# A case study in recognition: a helical minibinder on the acidic, strand-edged face of a nucleotidyl transferase domain

Asp88 is the most distinctive residue of this site. It sits on a target strand between Ala87 and Ile89, an acid set among apolar neighbours, so a binder must answer charge and grease within a few ångströms. The target is a bacterial polymerase nucleotidyl transferase domain-containing protein. Around Asp88 lie a helix bearing Ser68, Asp69, Ser72, Asp73, Val76 and Asp79, a loop with Asp83 and Val84, and the apolar Leu80 and Phe105.

Target sequence: MSELRARTEAELKTILDELVNNVQPIFGESLKKVILFGSYARGDFDAESDIDVMLLVNEDEAELNKYSDTLSDLLVLIDLKYDVLIADIVQDYSKFNKFINVLPFYQHVQNEGVVIYEQ

The binder is a 67-residue helical minibinder that meets the site with its helices 2 and 3. At the outset, binder His32 hydrogen-bonds to Asp88, Leu35 covers Ala87 and Ile89, and Trp47 rests on Ile89 and Phe105.

Starting design: SEEEVREIIAELERKLQNDPDPDLTRVQKLLHRLLHKAVEANDPEIWEKHKELSKQFRKVLRRVRQQ

In silico complex, binder last:
């Protein structure tokens, strides 16, 4: 029991550290925050659960769309290496802050989320 | 568009359910695109479909890695 939970927490940290280390060069100074949310943040995940992350990037949607293929290629490599699926949601940092008290999805991410990187 | 979302879902289902050796890179890119569509549309049905297909993908990953 404790061995399984300890290994799961260590594996999650390893995966998330690798994610952050690989997305930082892509976004540079524009990467403001990475938030783990969903079942892994709540602790009620199972073997079939995604690792849900929000990347808050200080660029508008048009600029964010330019990174889509590069980010997908990166995530596939991490997914295959660790036998997981990272569900990434890349959002404009200014939009997140502006609408945090209005959009229920942003509120859920804020309320249950665990900040794993913050500039 | 609804048609683009439907096409993405259909291709994902075919690759995840009917292909014994699917192109994992293509599947992951389609999942990413579907997630973007769910966010763009603010549509919980697309979001839930993405979650369902993501679970199917994880099962396929596990199967492929066991071989």
């Amino acid at each position: 029991m404790s061995e399984l939970r300890a290994r799961t927490e260590a594996e999650l940290k390893t995966i998330l550290d690798e994610l952050v280390n690989n997305v930082q060069p892509i976004f540079g100074e524009s990467l403001k925050k990475v938030i783990l949310f969903g079942s892994y943040a709540r602790g009620d995940f199972d073997a079939e659960s995604d690792i849900d992350v929000m990347l808050l990037v200080n660029e508008d949607e048009a600029e964010l769309n330019k990174y889509s293929d590069t980010l997908s290629d990166l995530l596939v490599l991490i997914d295959l290496k660790y036998d997981v699926l990272i569900a990434d949601i890349v959002q404009d940092y200014s939009k997140f802050n502006k609408f945090i008290n209005v959009l229920p999805f942003y509120q859920h991410v804020q309320n249950e989320g665990v900040v794993i990187y913050e500039q | 568009s609804e048609e683009e979302v439907r096409e993405i879902i259909a291709e994902l289902e075919r690759k995840l359910q009917n292909d014994p050796d699917p192109d994992l890179t293509r599947v992951q890119k389609l999942l990413h695109r579907l997630l973007h569509k769910a966010v763009e549309a603010n549509d919980p049905e697309i979001w839930e479909k993405h979650k369902e297909l993501s679970k199917q993908f994880r099962k396929v990953l596990r199967r492929v890695r066991q071989q």

All structures here, and every effect on binding, come from a structure prediction model, not from a laboratory measurement. Each step is compared with the baseline, the best design so far.

## Step 1. Leucine 24 to valine, arginine 58 to proline

The leucine 24 to valine, arginine 58 to proline variant should bind the target about as well as the baseline, which stays unchanged. In the baseline, Leu24 on helix 2 only grazes the target's Leu80, while Arg58 on helix 3 lies against Glu48 and Leu85. The model gives no dependable placement for either new side chain, so the contacts cannot explain the tie.

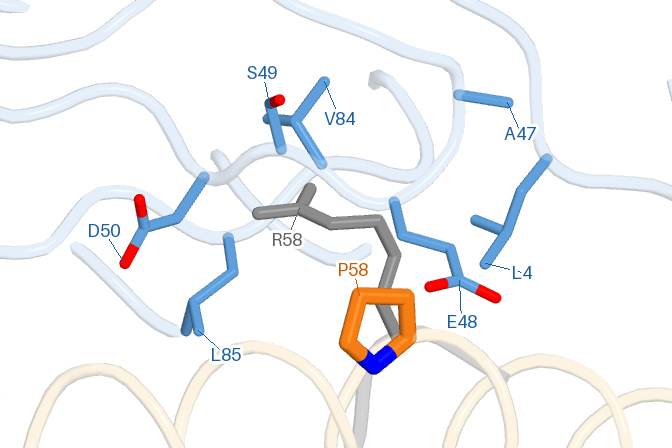
Arginine 58 to proline near the target's Leu4, Ala47, Glu48, Ser49, Asp50, Val84 and Leu85, with the old side chain in gray, the new one in orange and the target's residues in blue. Dashes in these pictures mark polar contacts in a single prediction; some don't hold up in repeat predictions, and the text doesn't count them.

## Step 2. Glutamine 28 to arginine, arginine 33 to glutamine

In the glutamine 28 to arginine, arginine 33 to glutamine variant, the predicted interaction with the target is greatly strengthened, and this variant becomes the baseline. Both positions are on helix 2. Gln28 touched Val76 and hydrogen-bonded to Asp79. Arg28 lies along Ser72, Leu75 and Val76, forms salt bridges with Asp79 and Asp88, and hydrogen-bonds to the backbone of Ile86. Residue 33 has no steady target contact before or after. A positive charge between two acids plausibly helps, though the mutations were not separated.

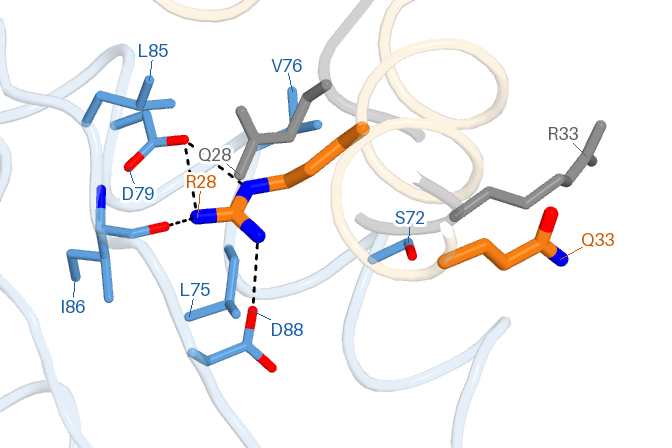
Glutamine 28 to arginine and arginine 33 to glutamine, with the target's Ser72, Leu75, Val76, Asp79, Leu85, Ile86 and Asp88.

## Step 3. Glutamate 40 to aspartate, tryptophan 47 to phenylalanine

Predicted affinity after glutamate 40 to aspartate and tryptophan 47 to phenylalanine stands above that of the baseline, and the variant replaces it. On helix 2, residue 40 remains an acid near the target's acidic Glu61. On helix 3, Phe47 keeps the aromatic contact with Phe105 that Trp47 made. Elsewhere, binder Arg62 loses its contact with Glu3. Nothing in these contacts clearly accounts for the gain; a smaller ring may simply fit better beside Phe105.

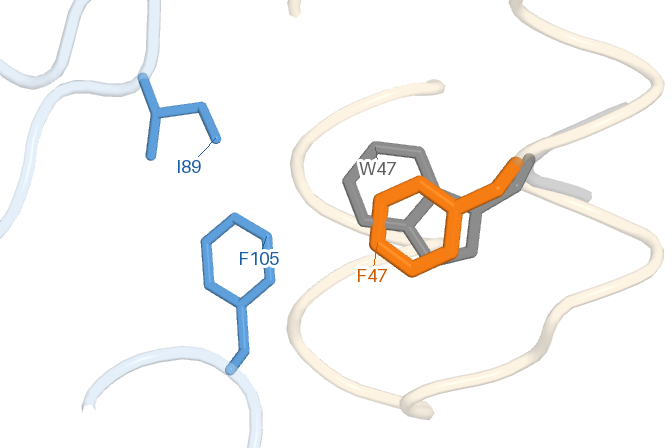
Tryptophan 47 to phenylalanine beside the target's Ile89 and Phe105.

## Step 4. Threonine 25 to serine, glutamine 66 to asparagine

It is predicted binding to the target that is assessed for the threonine 25 to serine, glutamine 66 to asparagine variant; the variant binds about as strongly as the baseline, which is kept. Thr25, on helix 2, touches Ser72 and Asp73 and hydrogen-bonds to Asp73. Ser25 keeps the hydrogen bond but loses Ser72. Gln66, near the end of helix 3, only brushes Met1 and Ser2, and Asn66 has no steady contact. The tie plausibly reflects the hydroxyl group that serine shares with threonine.

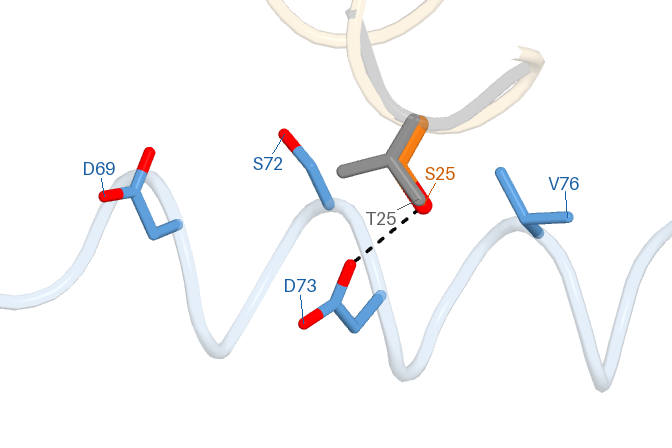
Threonine 25 to serine near the target's Asp69, Ser72, Asp73 and Val76.

## Step 5. Histidine 32 to serine, glutamine 66 to tyrosine

The histidine 32 to serine, glutamine 66 to tyrosine variant should bind the target more tightly than the baseline, and it takes over that role. On helix 2, Ser32 keeps the hydrogen bond to Asp88 with a smaller side chain. On helix 3, Tyr66 replaces Gln66's faint contacts with packing against Ser2 and Asp83 and a hydrogen bond to Asp83. Lys29 also gains Ser68, while His36 loses Ile89. Tyrosine's larger, still polar side chain may contribute, but the two mutations share the credit.

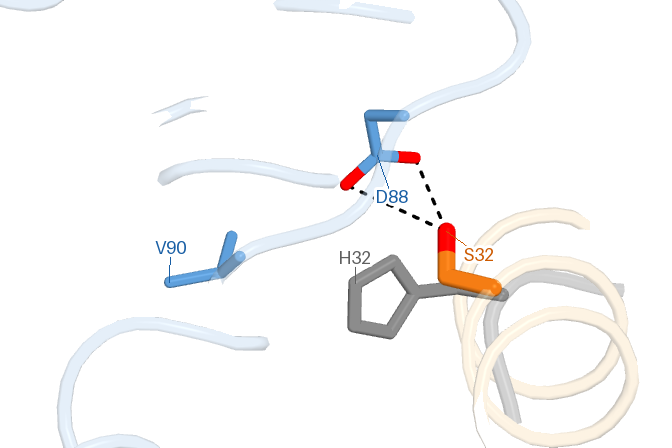
Histidine 32 to serine with the target's Asp88 and Val90.

## Step 6. Phenylalanine 47 to isoleucine, arginine 58 to tyrosine

In the phenylalanine 47 to isoleucine, arginine 58 to tyrosine variant, the predicted interaction with the target is greatly weakened, so the baseline stands. Both residues are on helix 3. Phe47 covers Phe105; Ile47 meets Leu80 instead. Arg58 touches Leu4 and Val84 and hydrogen-bonds to the backbone of Asp83, despite the nearby positive Arg7. Tyr58 reaches Ser72, Leu75, Val76, Asp79 and the backbone of Ile86. The whole binder has moved into a different pose, so the loss cannot be assigned to either residue; losing the aromatic pairing at Phe105 may be part of it.

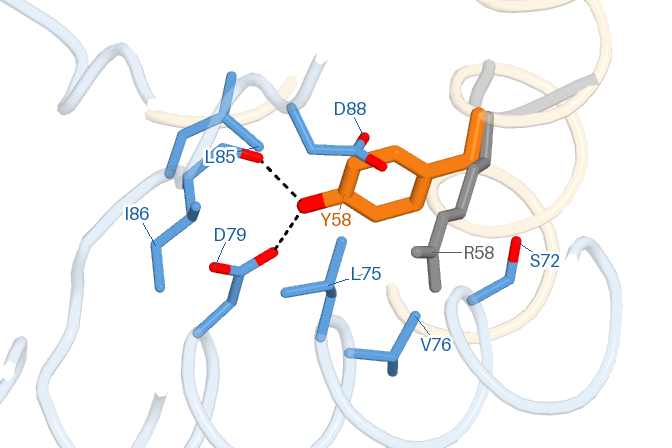
Arginine 58 to tyrosine, the old binder laid onto the new pose, with the target's Ser72, Leu75, Val76, Asp79, Leu85, Ile86 and Asp88.

## Step 7. Leucine 35 to arginine, arginine 58 to glycine

Predicted affinity after leucine 35 to arginine and arginine 58 to glycine stands below that of the baseline, which is retained. Leu35, on helix 2, covers Ala87 and Ile89. Arg35 keeps Ile89, adds Phe37, forms a salt bridge with Asp52 and hydrogen-bonds to the backbone of Ala87. On helix 3, Gly58 gives up Arg58's contacts and merely grazes Leu85. With no side chain to reach the target, glycine is a plausible source of the loss, but arginine 35 may share it.

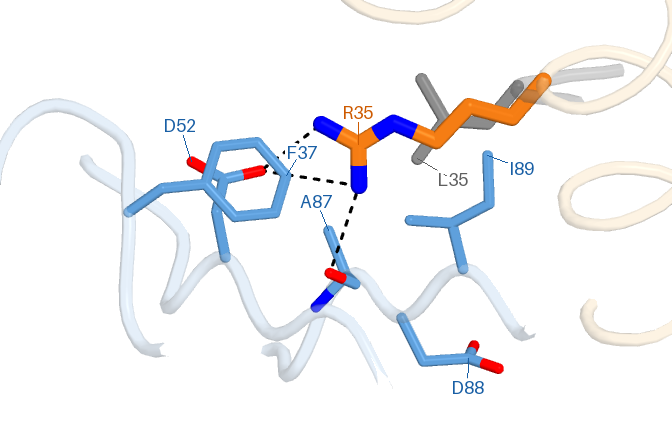
Leucine 35 to arginine among the target's Phe37, Asp52, Ala87, Asp88 and Ile89.

## Step 8. Serine 32 to alanine, valine 64 to aspartate

It is predicted binding to the target that is assessed for the serine 32 to alanine, valine 64 to aspartate variant; the variant binds less strongly than the baseline, which is kept. On helix 2, Ala32 loses the hydrogen bond to Asp88 and is left with slight contact. On helix 3, Val64 sits against Leu80, which Asp64 hardly reaches. Leu35 also loses Ala87. An acid is a poor partner for apolar Leu80, a likely contribution that this pair cannot isolate.

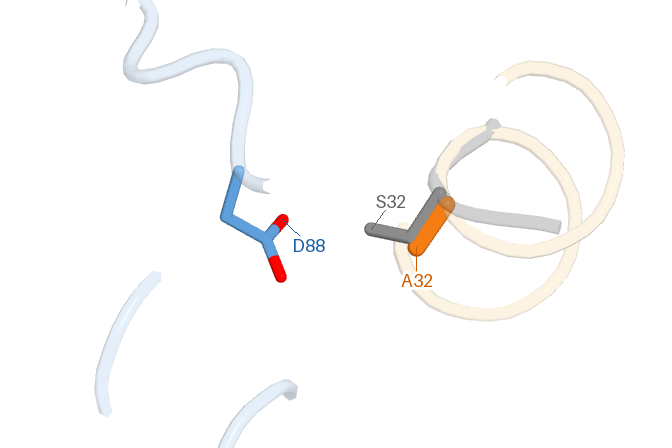
Serine 32 to alanine facing the target's Asp88.

## Step 9. Threonine 25 to histidine, tyrosine 66 to histidine

The threonine 25 to histidine, tyrosine 66 to histidine variant should bind the target less tightly than the baseline, which remains in place. On helix 2, His25 preserves the hydrogen bond to Asp73 and adds contact with Val76, though it loses Ser72. On helix 3, His66 abandons Ser2 and Asp83 for Met1. Loss of Tyr66's polar contact with Asp83 may matter, but the bulkier residue 25 could matter too.

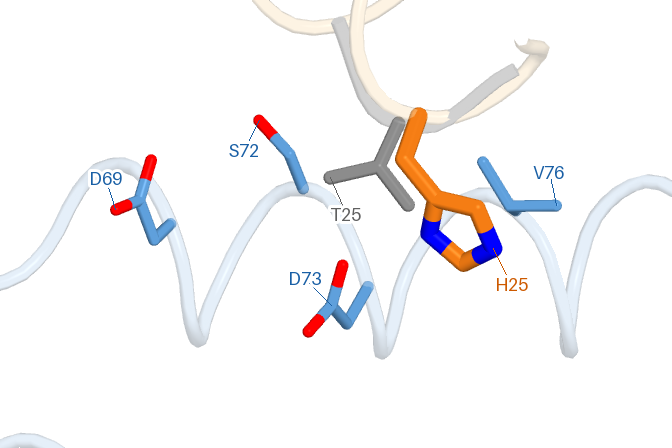
Threonine 25 to histidine near the target's Asp69, Ser72, Asp73 and Val76.

## Step 10. Lysine 29 to arginine, arginine 62 to isoleucine

In the lysine 29 to arginine, arginine 62 to isoleucine variant, the predicted interaction with the target is greatly weakened, and the baseline is unchanged. On helix 2, Arg29 keeps both the contact with Ser68 and the salt bridge with Asp69. On helix 3, Arg62 had touched Leu4 and Asp83, paired its charge with Asp83 and hydrogen-bonded to the backbone of Ser2; Ile62 only skims Ser2. Isoleucine cannot pair with an acid, so position 62 is the likelier source of the loss, though this is unproven.

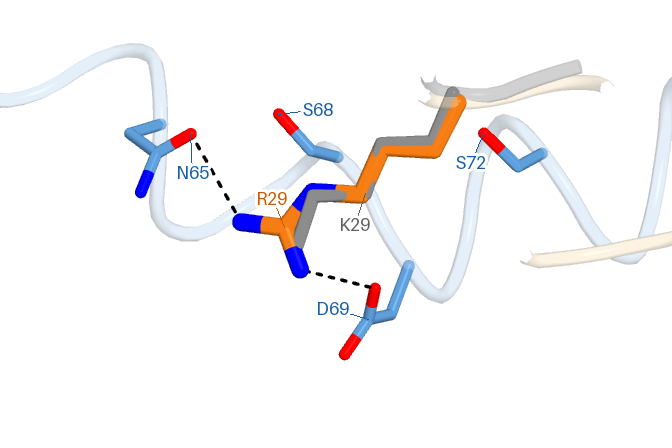
Lysine 29 to arginine near the target's Asn65, Ser68, Asp69 and Ser72.

## Step 11. Lysine 55 to arginine, tyrosine 66 to glutamate

Predicted affinity after lysine 55 to arginine and tyrosine 66 to glutamate stands about level with that of the baseline, which is kept. Both positions are on helix 3. Arg55 maintains the salt bridge with Glu48, as expected of a conserved positive charge. Glu66 loses Ser2 and Asp83 and settles on Met1, where Arg62 now also makes contact. The tie suggests that Tyr66's contacts are not indispensable.

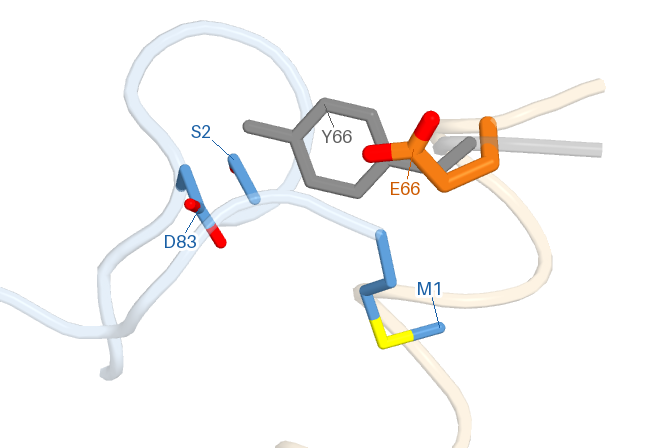
Tyrosine 66 to glutamate near the target's Met1, Ser2 and Asp83.

## Step 12. Serine 32 to glutamine, histidine 36 to glycine

It is predicted binding to the target that is assessed for the serine 32 to glutamine, histidine 36 to glycine variant; the variant binds about as strongly as the baseline, which stays. Both positions are on helix 2. Gln32 touches Asp88 without the hydrogen bond made by Ser32. His36 only skims Glu61, Ile89, Val90 and Gln91, and Gly36 has no steady contact. Small gains on Ile89 and Met1 elsewhere may offset the loss, but the contacts do not settle it.

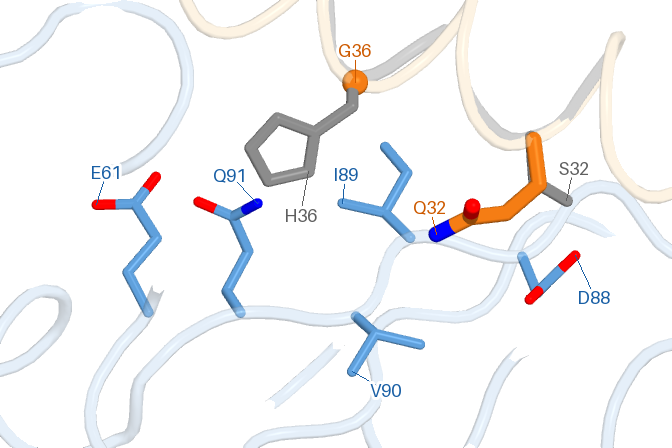
Serine 32 to glutamine and histidine 36 to glycine with the target's Glu61, Asp88, Ile89, Val90 and Gln91.

## Step 13. Leucine 35 to arginine, arginine 62 to glutamine

The leucine 35 to arginine, arginine 62 to glutamine variant should bind the target less tightly than the baseline, which is retained. Arg35 on helix 2 again finds Phe37, Ile89, Asp52 and the backbone of Ala87. On helix 3, Gln62 barely meets Ser2, Leu4 and Asp83, and Ser32 loses its hydrogen bond to Asp88. Uncharged glutamine cannot replace Arg62's salt bridge with Asp83, a plausible part of the deficit.

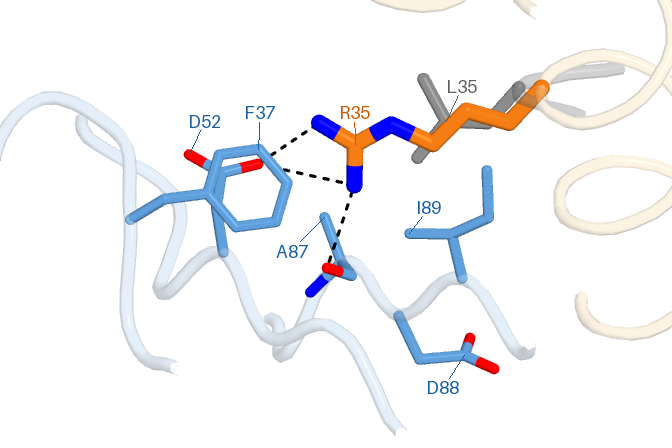
Leucine 35 to arginine, in this second pairing, among the target's Phe37, Asp52, Ala87, Asp88 and Ile89.

## Step 14. Leucine 61 to arginine, arginine 65 to isoleucine

In the leucine 61 to arginine, arginine 65 to isoleucine variant, the predicted interaction with the target is greatly weakened, and the baseline holds. Both positions are on helix 3. Leu61 lies on Asp79 and Leu80; Arg61 keeps Leu80, forms a salt bridge with Asp83 and hydrogen-bonds to the backbone of Val84. Ile65 retains Leu80 but loses Asp83 and the hydrogen bonds to the backbone of Leu80 and Lys81. Thr25 also loses its hydrogen bond to Asp73. Isoleucine's lack of polar groups explains the bonds lost at 65, but not how much each mutation costs.

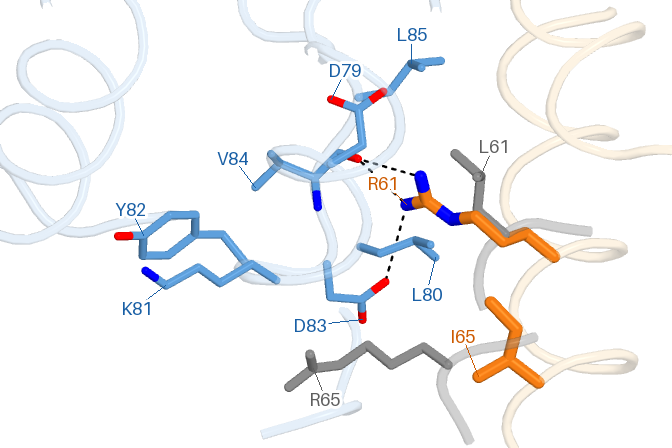
Leucine 61 to arginine and arginine 65 to isoleucine with the target's Asp79, Leu80, Lys81, Tyr82, Asp83, Val84 and Leu85.

## Step 15. Leucine 24 to phenylalanine, arginine 28 to glycine

Predicted affinity after leucine 24 to phenylalanine and arginine 28 to glycine stands about level with that of the baseline, which is kept. Both positions are on helix 2. Phe24 stays on Val76, as Leu24 did. Gly28 only grazes Ser72, giving up the salt bridges with Asp79 and Asp88. Lys29 gains Asp69 packing, and the backbones of residues 25 and 29 hydrogen-bond to Ser72. These gains may compensate, but the tie leaves Arg28's own value uncertain.

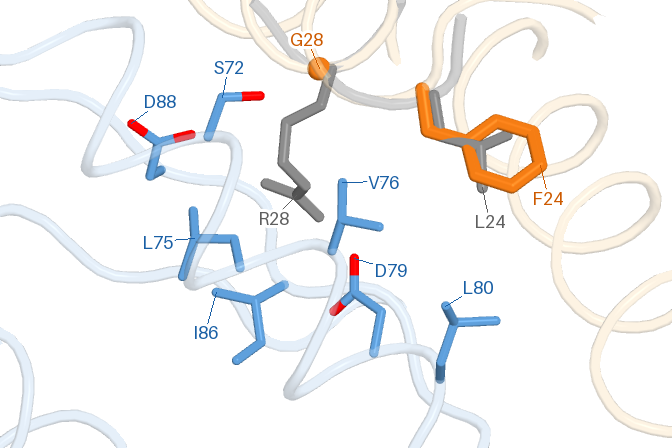
Arginine 28 to glycine and leucine 24 to phenylalanine near the target's Ser72, Leu75, Val76, Asp79, Leu80, Ile86 and Asp88.

## Step 16. Lysine 29 to tyrosine, phenylalanine 57 to tyrosine

It is predicted binding to the target that is assessed for the lysine 29 to tyrosine, phenylalanine 57 to tyrosine variant; the variant binds less strongly than the baseline, which remains. On helix 2, Tyr29 still touches Ser68 but loses the salt bridge with Asp69. On helix 3, Tyr57 keeps Leu85 and adds a hydrogen bond to Asp79. Tyr66 loses its contacts with Asp83. The missing positive charge at 29 is a reasonable suspect, not an isolated cause.

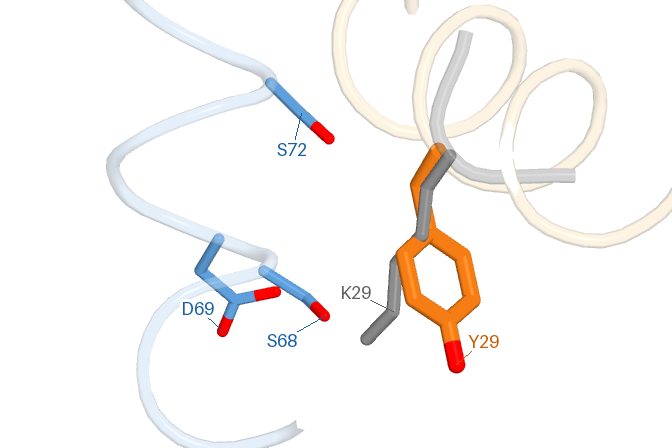
Lysine 29 to tyrosine near the target's Ser68, Asp69 and Ser72.

## Step 17. Arginine 58 to glutamate, tyrosine 66 to glutamate

The arginine 58 to glutamate, tyrosine 66 to glutamate variant should bind the target less tightly than the baseline, which therefore stands. Both positions are on helix 3. Glu58 swaps Arg58's contacts with Leu4, Val84 and the backbone of Asp83 for Leu85, and lies near the like-charged Asp50. Glu66 scarcely meets Ser2. Lys55 also loses its salt bridge with Glu48. Adding negative charge beside target acids is a plausible reason for the loss.

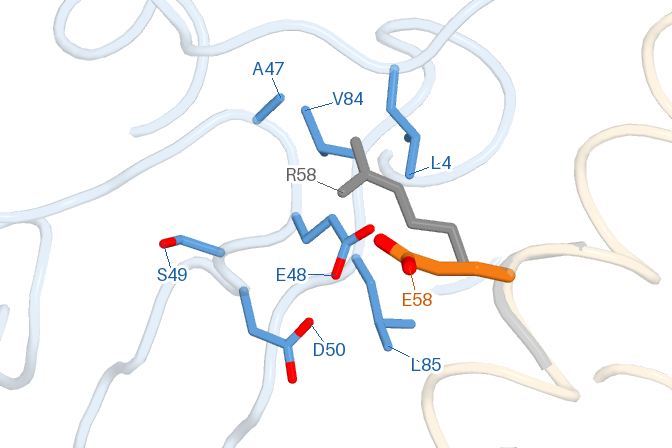
Arginine 58 to glutamate near the target's Leu4, Ala47, Glu48, Ser49, Asp50, Val84 and Leu85.

## The best design and what this target wants

The best design is the one from step 5, carrying arginine 28, glutamine 33, serine 32, aspartate 40, phenylalanine 47 and tyrosine 66. It is predicted to bind far better than the starting design.

Final design: SEEEVREIIAELERKLQNDPDPDLTRVRKLLSQLLHKAVDANDPEIFEKHKELSKQFRKVLRRVRYQ

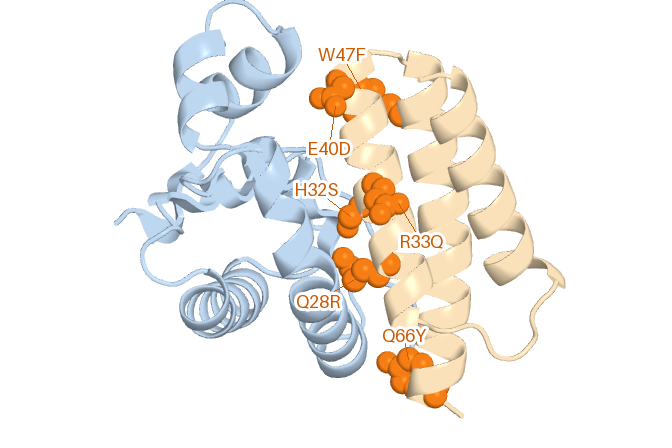
The whole final complex, target pale blue and binder pale orange, with the side chains that differ from the start as orange spheres.

The predictions favor a binder that answers the target's acids with positive charge and its apolar patches with apolar side chains. On helix 3, Arg62 serves Asp83 and the backbone of Ser2; both replacements that removed its charge came with losses, though always beside another mutation. Arg58 also looks worth keeping, since tyrosine, glycine and glutamate all accompanied losses in later baselines, although proline tied in the first. Lys55 or arginine can pair with Glu48. On helix 2, residue 29 wants a positive charge for Asp69, while Arg28 arrived with a large gain yet was later removed without clear cost.

Leu35 suits Ala87 and Ile89: arginine there was unfavorable in both pairings, despite its salt bridge with Asp52. Leu61 and Val64 give Leu80 apolar cover, and phenylalanine 47 suits Phe105. Position 24 accepts valine or phenylalanine. Position 25 favors a small hydroxyl side chain near Asp73, and serine 32 suits Asp88, though glutamine tied. Tyrosine 66 is useful but replaceable.

What to avoid, on these predictions, is acid near Asp50 or Leu80, charge in place of Leu35 or Leu61, and the loss of arginine at 62 or 65. Because mutations came in pairs, these remain leanings, best tested one residue at a time.